# Designing a minibinder for a Listeria LXG domain-containing protein

The binder covers a helical surface of an LXG domain-containing protein from Listeria, where aliphatic and aromatic side chains lie among polar and charged ones. It has 92 residues and meets this surface mainly through its first two helices.

Target sequence: MPRIEIGEVRYFVEQFLRESKRLRDAMRDYRKAVAKLLVDDEIKGEFVDSAKSYYETVHYPIVDTTIECLSEADRILKKYVQDFESQVDDAF

Starting binder: DDDDDDDDRRRRNRRRIRLFMRLVREIIALLELVLEVGDVELAREYLQLIKEIIRAFKNAGDENRDEVVEEFLAKLRRLRAKAERRARRRRR

The two are predicted to dock like this:
Amino acid sequence: MPRIEIGEVRYFVEQFLRESKRLRDAMRDYRKAVAKLLVDDEIKGEFVDSAKSYYETVHYPIVDTTIECLSEADRILKKYVQDFESQVDDAF
Amino acid sequence: DDDDDDDDRRRRNRRRIRLFMRLVREIIALLELVLEVGDVELAREYLQLIKEIIRAFKNAGDENRDEVVEEFLAKLRRLRAKAERRARRRRR
């Protein structure tokens, strides 16, 4: 029973970490795409300046901070799995 | 006193992992909504809350972590409800 439970937990966490990495990569790609669009000099004016300000002061920090949060979550989930495996080995 | 105690400990640890993954999924869902709504006040509230979560992840003491996760889940859900109300107003 404990070995089966460890395998299930490890599997679910590994799937979650894989999805987390895909999401972080997608968010980085999206951030790069938006930044490229906003430097296009064919789009100018007061509306564009307001959009640039919003992305630079609000949107980019939100995306960057969420990426950092997901990275820390990965570290903690890996630690939880290691602790869970250690508890099984510690039965003696 | 042996198999039952080990089962309870493993059940608690599995629940902790599941709860933590639920927290992360709630963060992702809220990010999507905050970006969709585009409200600067919501975005700043989100950013502040995520920074608090990152600090909690980095300062992790095991003894209170489940309570901290439950508290953040509640805060995330309240902000999500606020974001959903603003999303409905913008569609009018």
């Amino acid at each position: 029973m404990p070995r089966i439970e460890i395998g299930e937990v490890r599997y679910f966490v590994e799937q979650f970490l894989r999805e987390s990495k895909r999401l972080r990569d997608a968010m980085r790609d999206y951030r790069k795409a938006v930044a490229k669009l906003l430097v296009d000099d064919e789009i100018k004016g007061e509306f564009v300046d307001s959009a640039k300000s919003y992305y630079e002061t609000v949107h980019y920090p939100i995306v960057d901070t969420t990426i950092e949060c997901l990275s820390e979550a990965d570290r903690i989930l890996k630690k939880y799995v290691q602790d869970f495996e250690s508890q099984v080995d510690d039965a003696f | 006193d042996d198999d039952d105690d080990d089962d309870d400990r493993r059940r608690r640890n599995r629940r902790r992992i599941r709860l933590f993954m639920r927290l992360v999924r709630e963060i992702i869902a809220l990010l999507e909504l905050v970006l969709e709504v585009g409200d600067v006040e919501l975005a700043r509230e989100y950013l502040q809350l995520i920074k608090e979560i990152i600090r909690a992840f980095k300062n992790a003491g095991d003894e209170n972590r489940d309570e901290v996760v439950e508290e953040f889940l509640a805060k995330l859900r309240r902000l999500r409800a606020k974001a959903e109300r603003r999303a409905r107003r913008r569609r009018r």

All structures are predicted, and every statement about binding comes from evaluating those models, not from measurement. Each step makes one replacement in the binder and is compared with the parent sequence, the best design up to that point.

## Step 1: L31Q

What happens when glutamine replaces leucine in helix 1?

Result: Predicted affinity is higher, and L31Q is carried forward. Both side chains touch target T66, while binder L35 gains contact with target I62 and binder I54 loses target T65. A polar group may suit the threonine hydroxyl better, though the contacts here do not establish that.

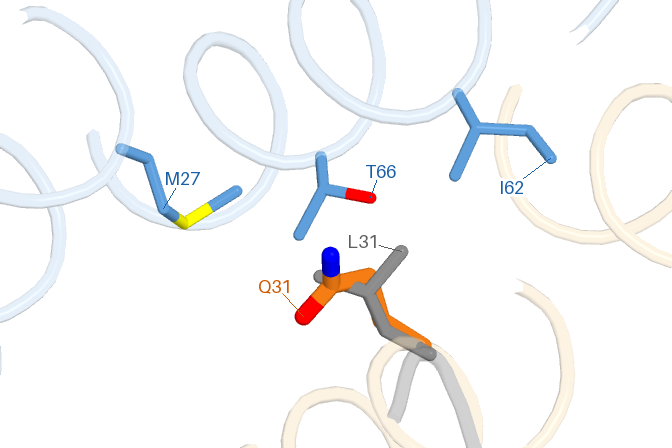
L31Q beside target M27, I62 and T66, with the old side chain gray, the new one orange and target residues blue. Here and below, any dashes link polar atoms that lie close in one sampled model; a bond that most other predictions lack is treated as absent in the text.

## Step 2: Q31E

Does a negative charge at the same position matter?

Result: The modelled interaction is about as strong, so Q31 stays. Glutamate keeps target T66 and also reaches I62. Similar in shape to glutamine, it appears to serve equally well.

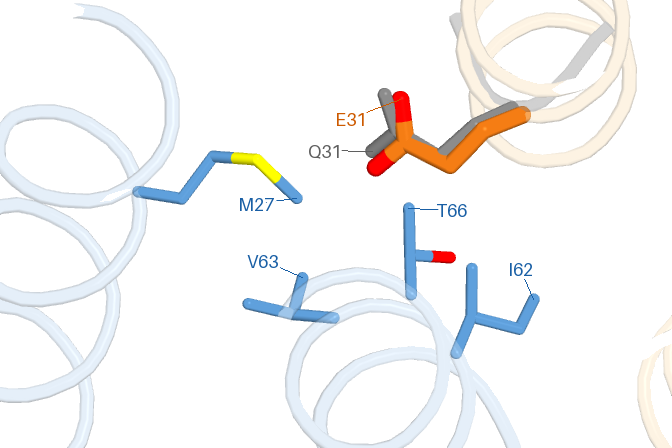
Q31E with target M27, I62, V63 and T66.

## Step 3: F20V

How does exchanging an aromatic ring in helix 1 for valine affect the model?

Result: The modelled interface improves, and F20V joins L31Q in the parent sequence. Phenylalanine touches target A73, I76, L77 and Y80, whereas valine keeps only A73 and L77. However, binder R16 gains a hydrogen bond to target Y80, and binder I17 reaches target V13 and L77. The smaller side chain plausibly lets its neighbours settle against the target.

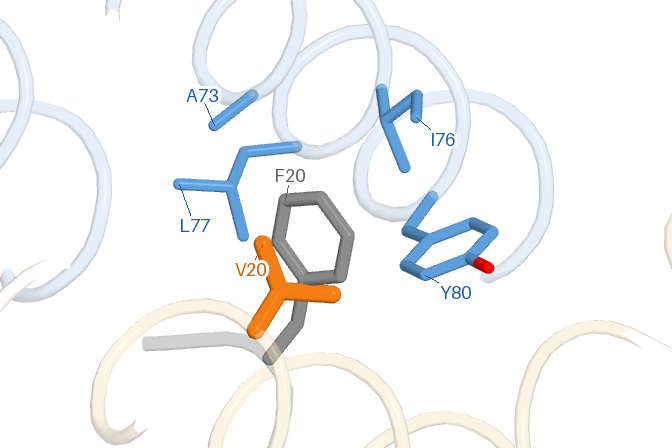
F20V with target A73, I76, L77 and Y80.

## Step 4: F57R

Can arginine stand in for phenylalanine in helix 2?

Result: Predicted affinity is lower, and F57 is retained. Phenylalanine lies against target E72, A73 and I76 and has a backbone hydrogen bond with target R75. Arginine keeps only I76, and binder K58 also loses target E72. A flexible, charged chain probably covers this patch less well than a nonpolar ring.

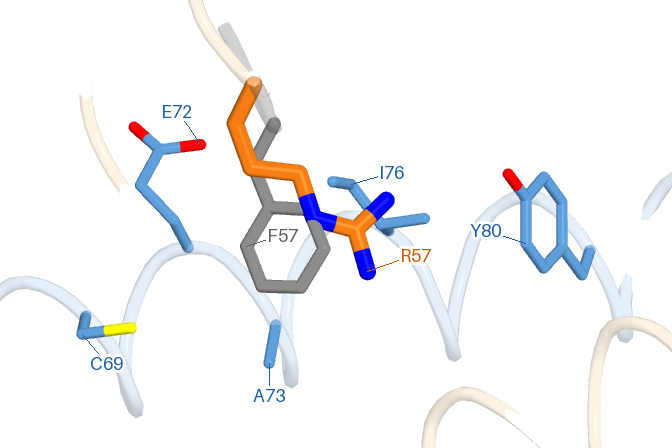
F57R with target C69, E72, A73, I76 and Y80.

## Step 5: A60I

What does a larger hydrophobic residue do in a loop?

Result: The modelled interface is essentially unchanged, so A60 stays. Neither side chain touches the target consistently, leaving the added bulk apparently unused.

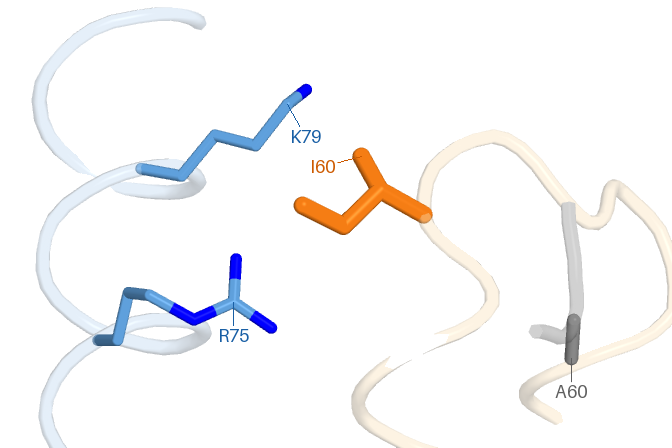
A60I near target R75 and K79, with the old binder laid onto the new pose.

## Step 6: L35E

What follows from replacing this helix 1 leucine with glutamate?

Result: Predicted affinity holds level, and L35 remains. Glutamate preserves the contacts with target H59 and I62 and adds a hydrogen bond to H59, while binder I17 loses target V13. The new bond may only repay the cost of drawing a charge away from water.

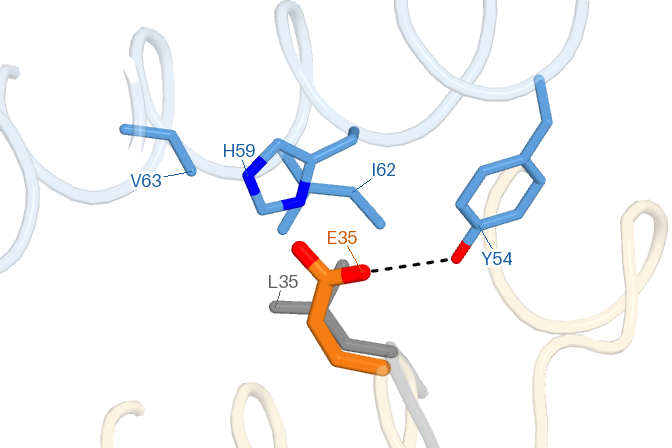
L35E with target Y54, H59, I62 and V63.

## Step 7: N13L

How does leucine compare with asparagine in helix 1?

Result: The two give similar predicted affinity, and N13 is kept. Asparagine hydrogen-bonds to the backbone of target Y80 and touches F84. Leucine cannot make that bond but rests against target Y80, D83 and F84, while binder R16, I17 and V20 each lose an interaction. Gains and losses seem to cancel.

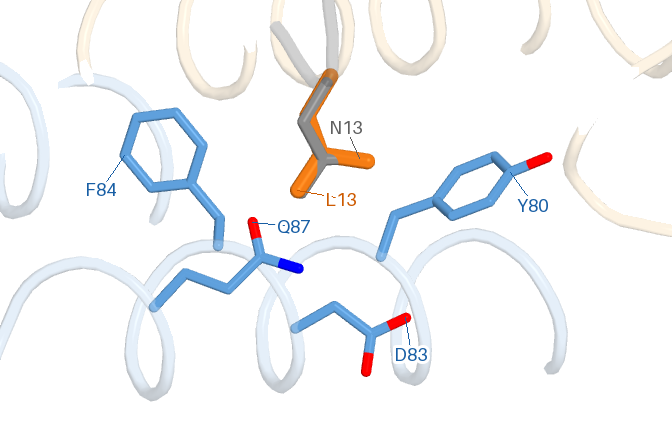
N13L with target Y80, D83, F84 and Q87.

## Step 8: R44Q

Does removing this positive charge from helix 2 have an effect?

Result: The modelled interaction barely shifts, so R44 stays. Neither residue has a stable contact with the target, which likely explains the indifference.

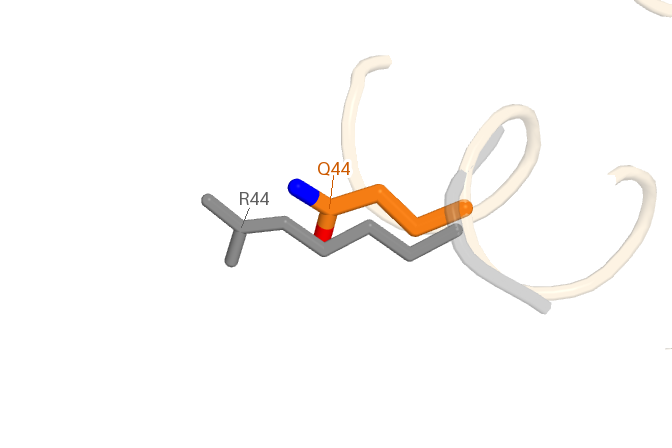
R44Q, with no target residue near enough to draw.

## Step 9: Q31Y

What does tyrosine do at position 31?

Result: Predicted affinity is about the same, and Q31 remains. In the current parent sequence, glutamine hydrogen-bonds to target T66. Tyrosine gives up that bond but spreads across target M27, I62, V63 and T66, as binder A43 loses target I62. Glutamine, glutamate and tyrosine all carry a polar group that leucine lacks, which may be what this site prefers.

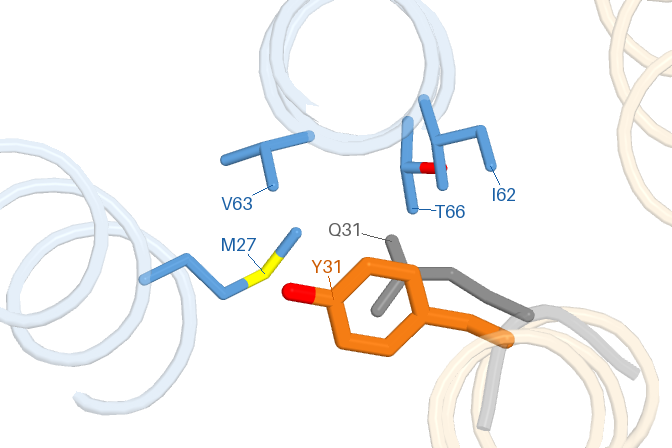
Q31Y with target M27, I62, V63 and T66.

## Step 10: K51E

What comes of reversing a charge in helix 2?

Result: The modelled interface is comparable, so K51 stays. Both residues only graze target T65, a neutral partner. Binder R16 loses its hydrogen bond to target Y80 without evident cost.

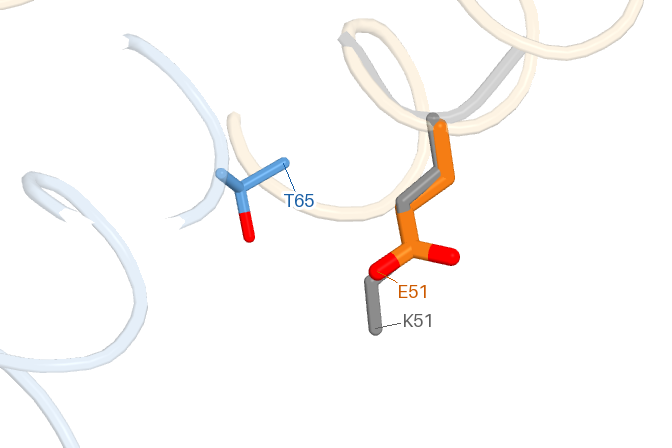
K51E beside target T65.

## Step 11: R14A

How does the design respond when this helix 1 arginine is trimmed to alanine?

Result: Predicted affinity hardly moves, and R14 is retained. A salt bridge with target E5 gives way to contact with target I4. Salt bridges exposed to water often contribute little, which may apply here.

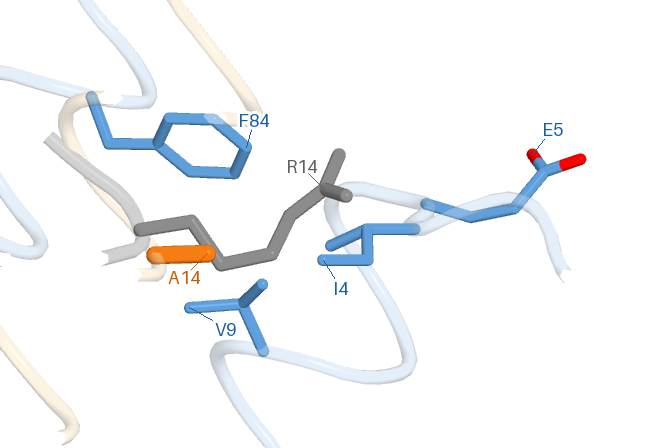
R14A with target I4, E5, V9 and F84.

## Step 12: K58H

What changes when histidine takes this lysine's place in helix 2?

Result: The modelled interaction keeps roughly its strength, and K58 stays. Histidine still touches target E72 but loses the salt bridge with E68. Elsewhere, binder R9 gains a hydrogen bond to target Q87, while binder I17 and F57 lose interactions. This salt bridge also looks dispensable.

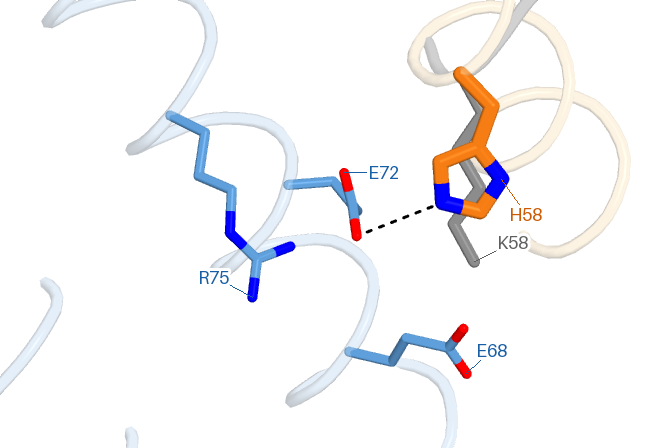
K58H with target E68, E72 and R75.

## Step 13: D6N

Does neutralizing an aspartate early in helix 1 matter?

Result: Predicted affinity is effectively unaltered, so D6 remains. Neither side chain reliably reaches the target.

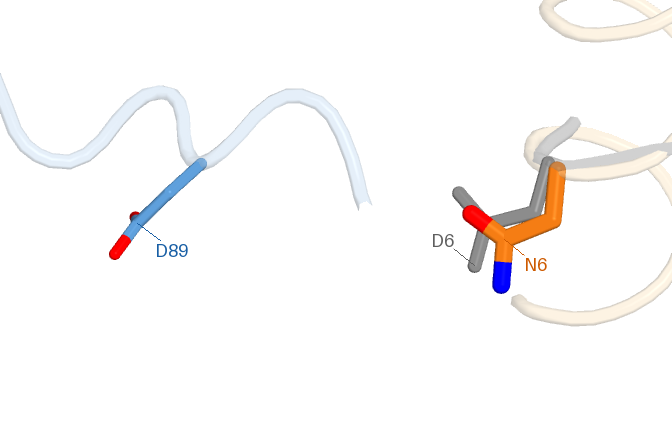
D6N near target D89.

## Step 14: V20P

How does proline compare with valine at position 20?

Result: The modelled interface deteriorates sharply, and V20 is kept. Valine sits against target A73 and L77, but the proline variant cannot be placed on the target with confidence. Proline lacks the backbone NH needed for helical hydrogen bonding, so it probably distorts helix 1. Small size alone is evidently not enough here.

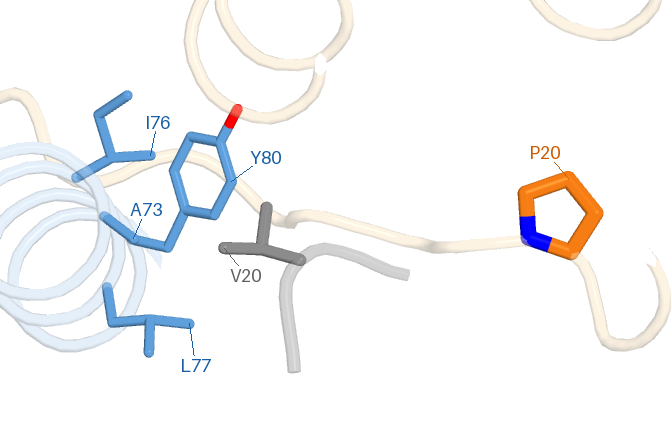
V20P with target A73, I76, L77 and Y80, the variant laid onto the earlier design's pose.

## Step 15: F57Y

What does adding a hydroxyl to the ring at position 57 do?

Result: The modelled interaction gets weaker, so F57 stays. Tyrosine still touches target E72, A73 and I76, but the backbone hydrogen bond with target R75 disappears, as does binder R16's bond to target Y80. Both bonds also vanish in steps with no net change, so the contacts do not fully explain the decline. Together with F57R, it suggests that this site disfavors polar side chains.

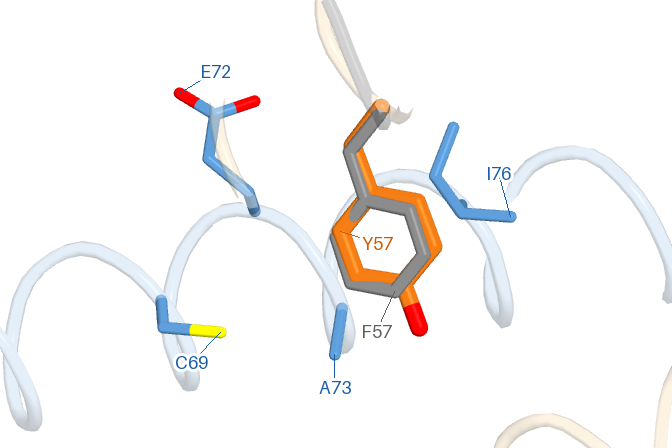
F57Y with target C69, E72, A73 and I76.

## Step 16: L47E

How does glutamate fare in place of this helix 2 leucine?

Result: Predicted affinity is little changed, and L47 remains. Leucine rests on target P61, I62 and T65, whereas glutamate only brushes P61 and T65. Binder V40 and K51 make new contacts with target V58 and T65, respectively, perhaps compensating.

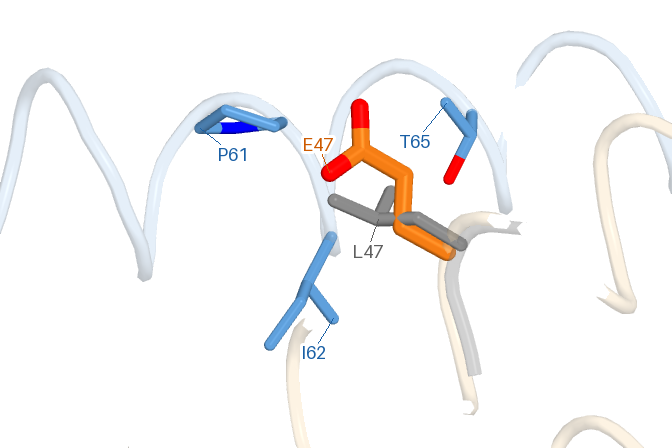
L47E with target P61, I62 and T65.

## Step 17: R65N

What is the effect of asparagine in place of arginine in helix 3?

Result: The modelled interface is about equal, so R65 stays. Arginine touches target I76 and hydrogen-bonds to Y80, while asparagine has no lasting contact. Binder R16 trades its bond to target Y80 for a salt bridge with D83, which may offset the loss.

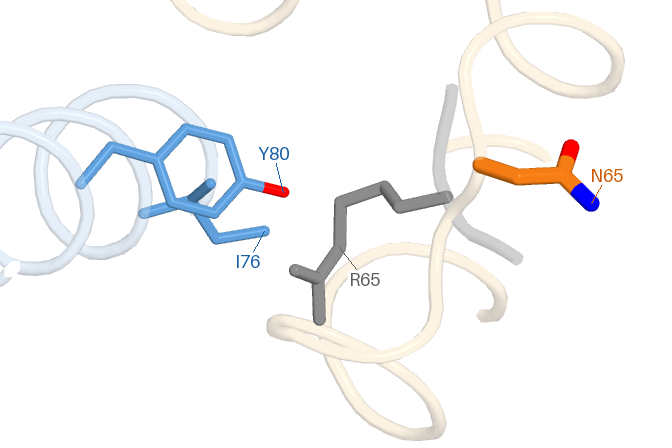
R65N with target I76 and Y80.

## What this target wants from a binder

The best design combines L31Q and F20V. Its predicted affinity is much higher than that of the starting binder, and its interface is modelled with confidence.

Final binder: DDDDDDDDRRRRNRRRIRLVMRLVREIIALQELVLEVGDVELAREYLQLIKEIIRAFKNAGDENRDEVVEEFLAKLRRLRAKAERRARRRRR

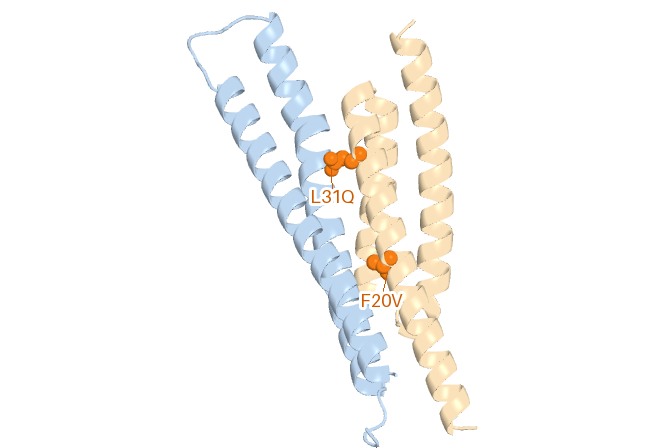
The final complex, with the target pale blue, the binder pale orange and the side chains changed by L31Q and F20V as orange spheres.

The predictions favor two helices with a largely hydrophobic face. In helix 1, binder I17, V20, M21, V24 and I28 cover target V13, F16, L23, L70, A73, L77 and Y80. In helix 2, binder I50, I53 and I54 gather around target C69. Of these binder positions, only 20 is tested.

The clearest predicted preferences are for compact, nonpolar valine at binder position 20, against target A73 and L77; a side chain with a polar group at 31, beside target T66; and phenylalanine at 57, over target E72, A73 and I76. The models argue against phenylalanine and especially proline at 20, leucine at 31, and arginine or tyrosine at 57.

Binder positions 13, 14, 35, 47, 51, 58 and 65 each tolerate the replacement tried, and changes away from the contact surface, at 6, 44 and 60, bring no predicted gain. Overall, the predictions favor a well-fitting side chain in an intact helix over extra bulk or any single salt bridge.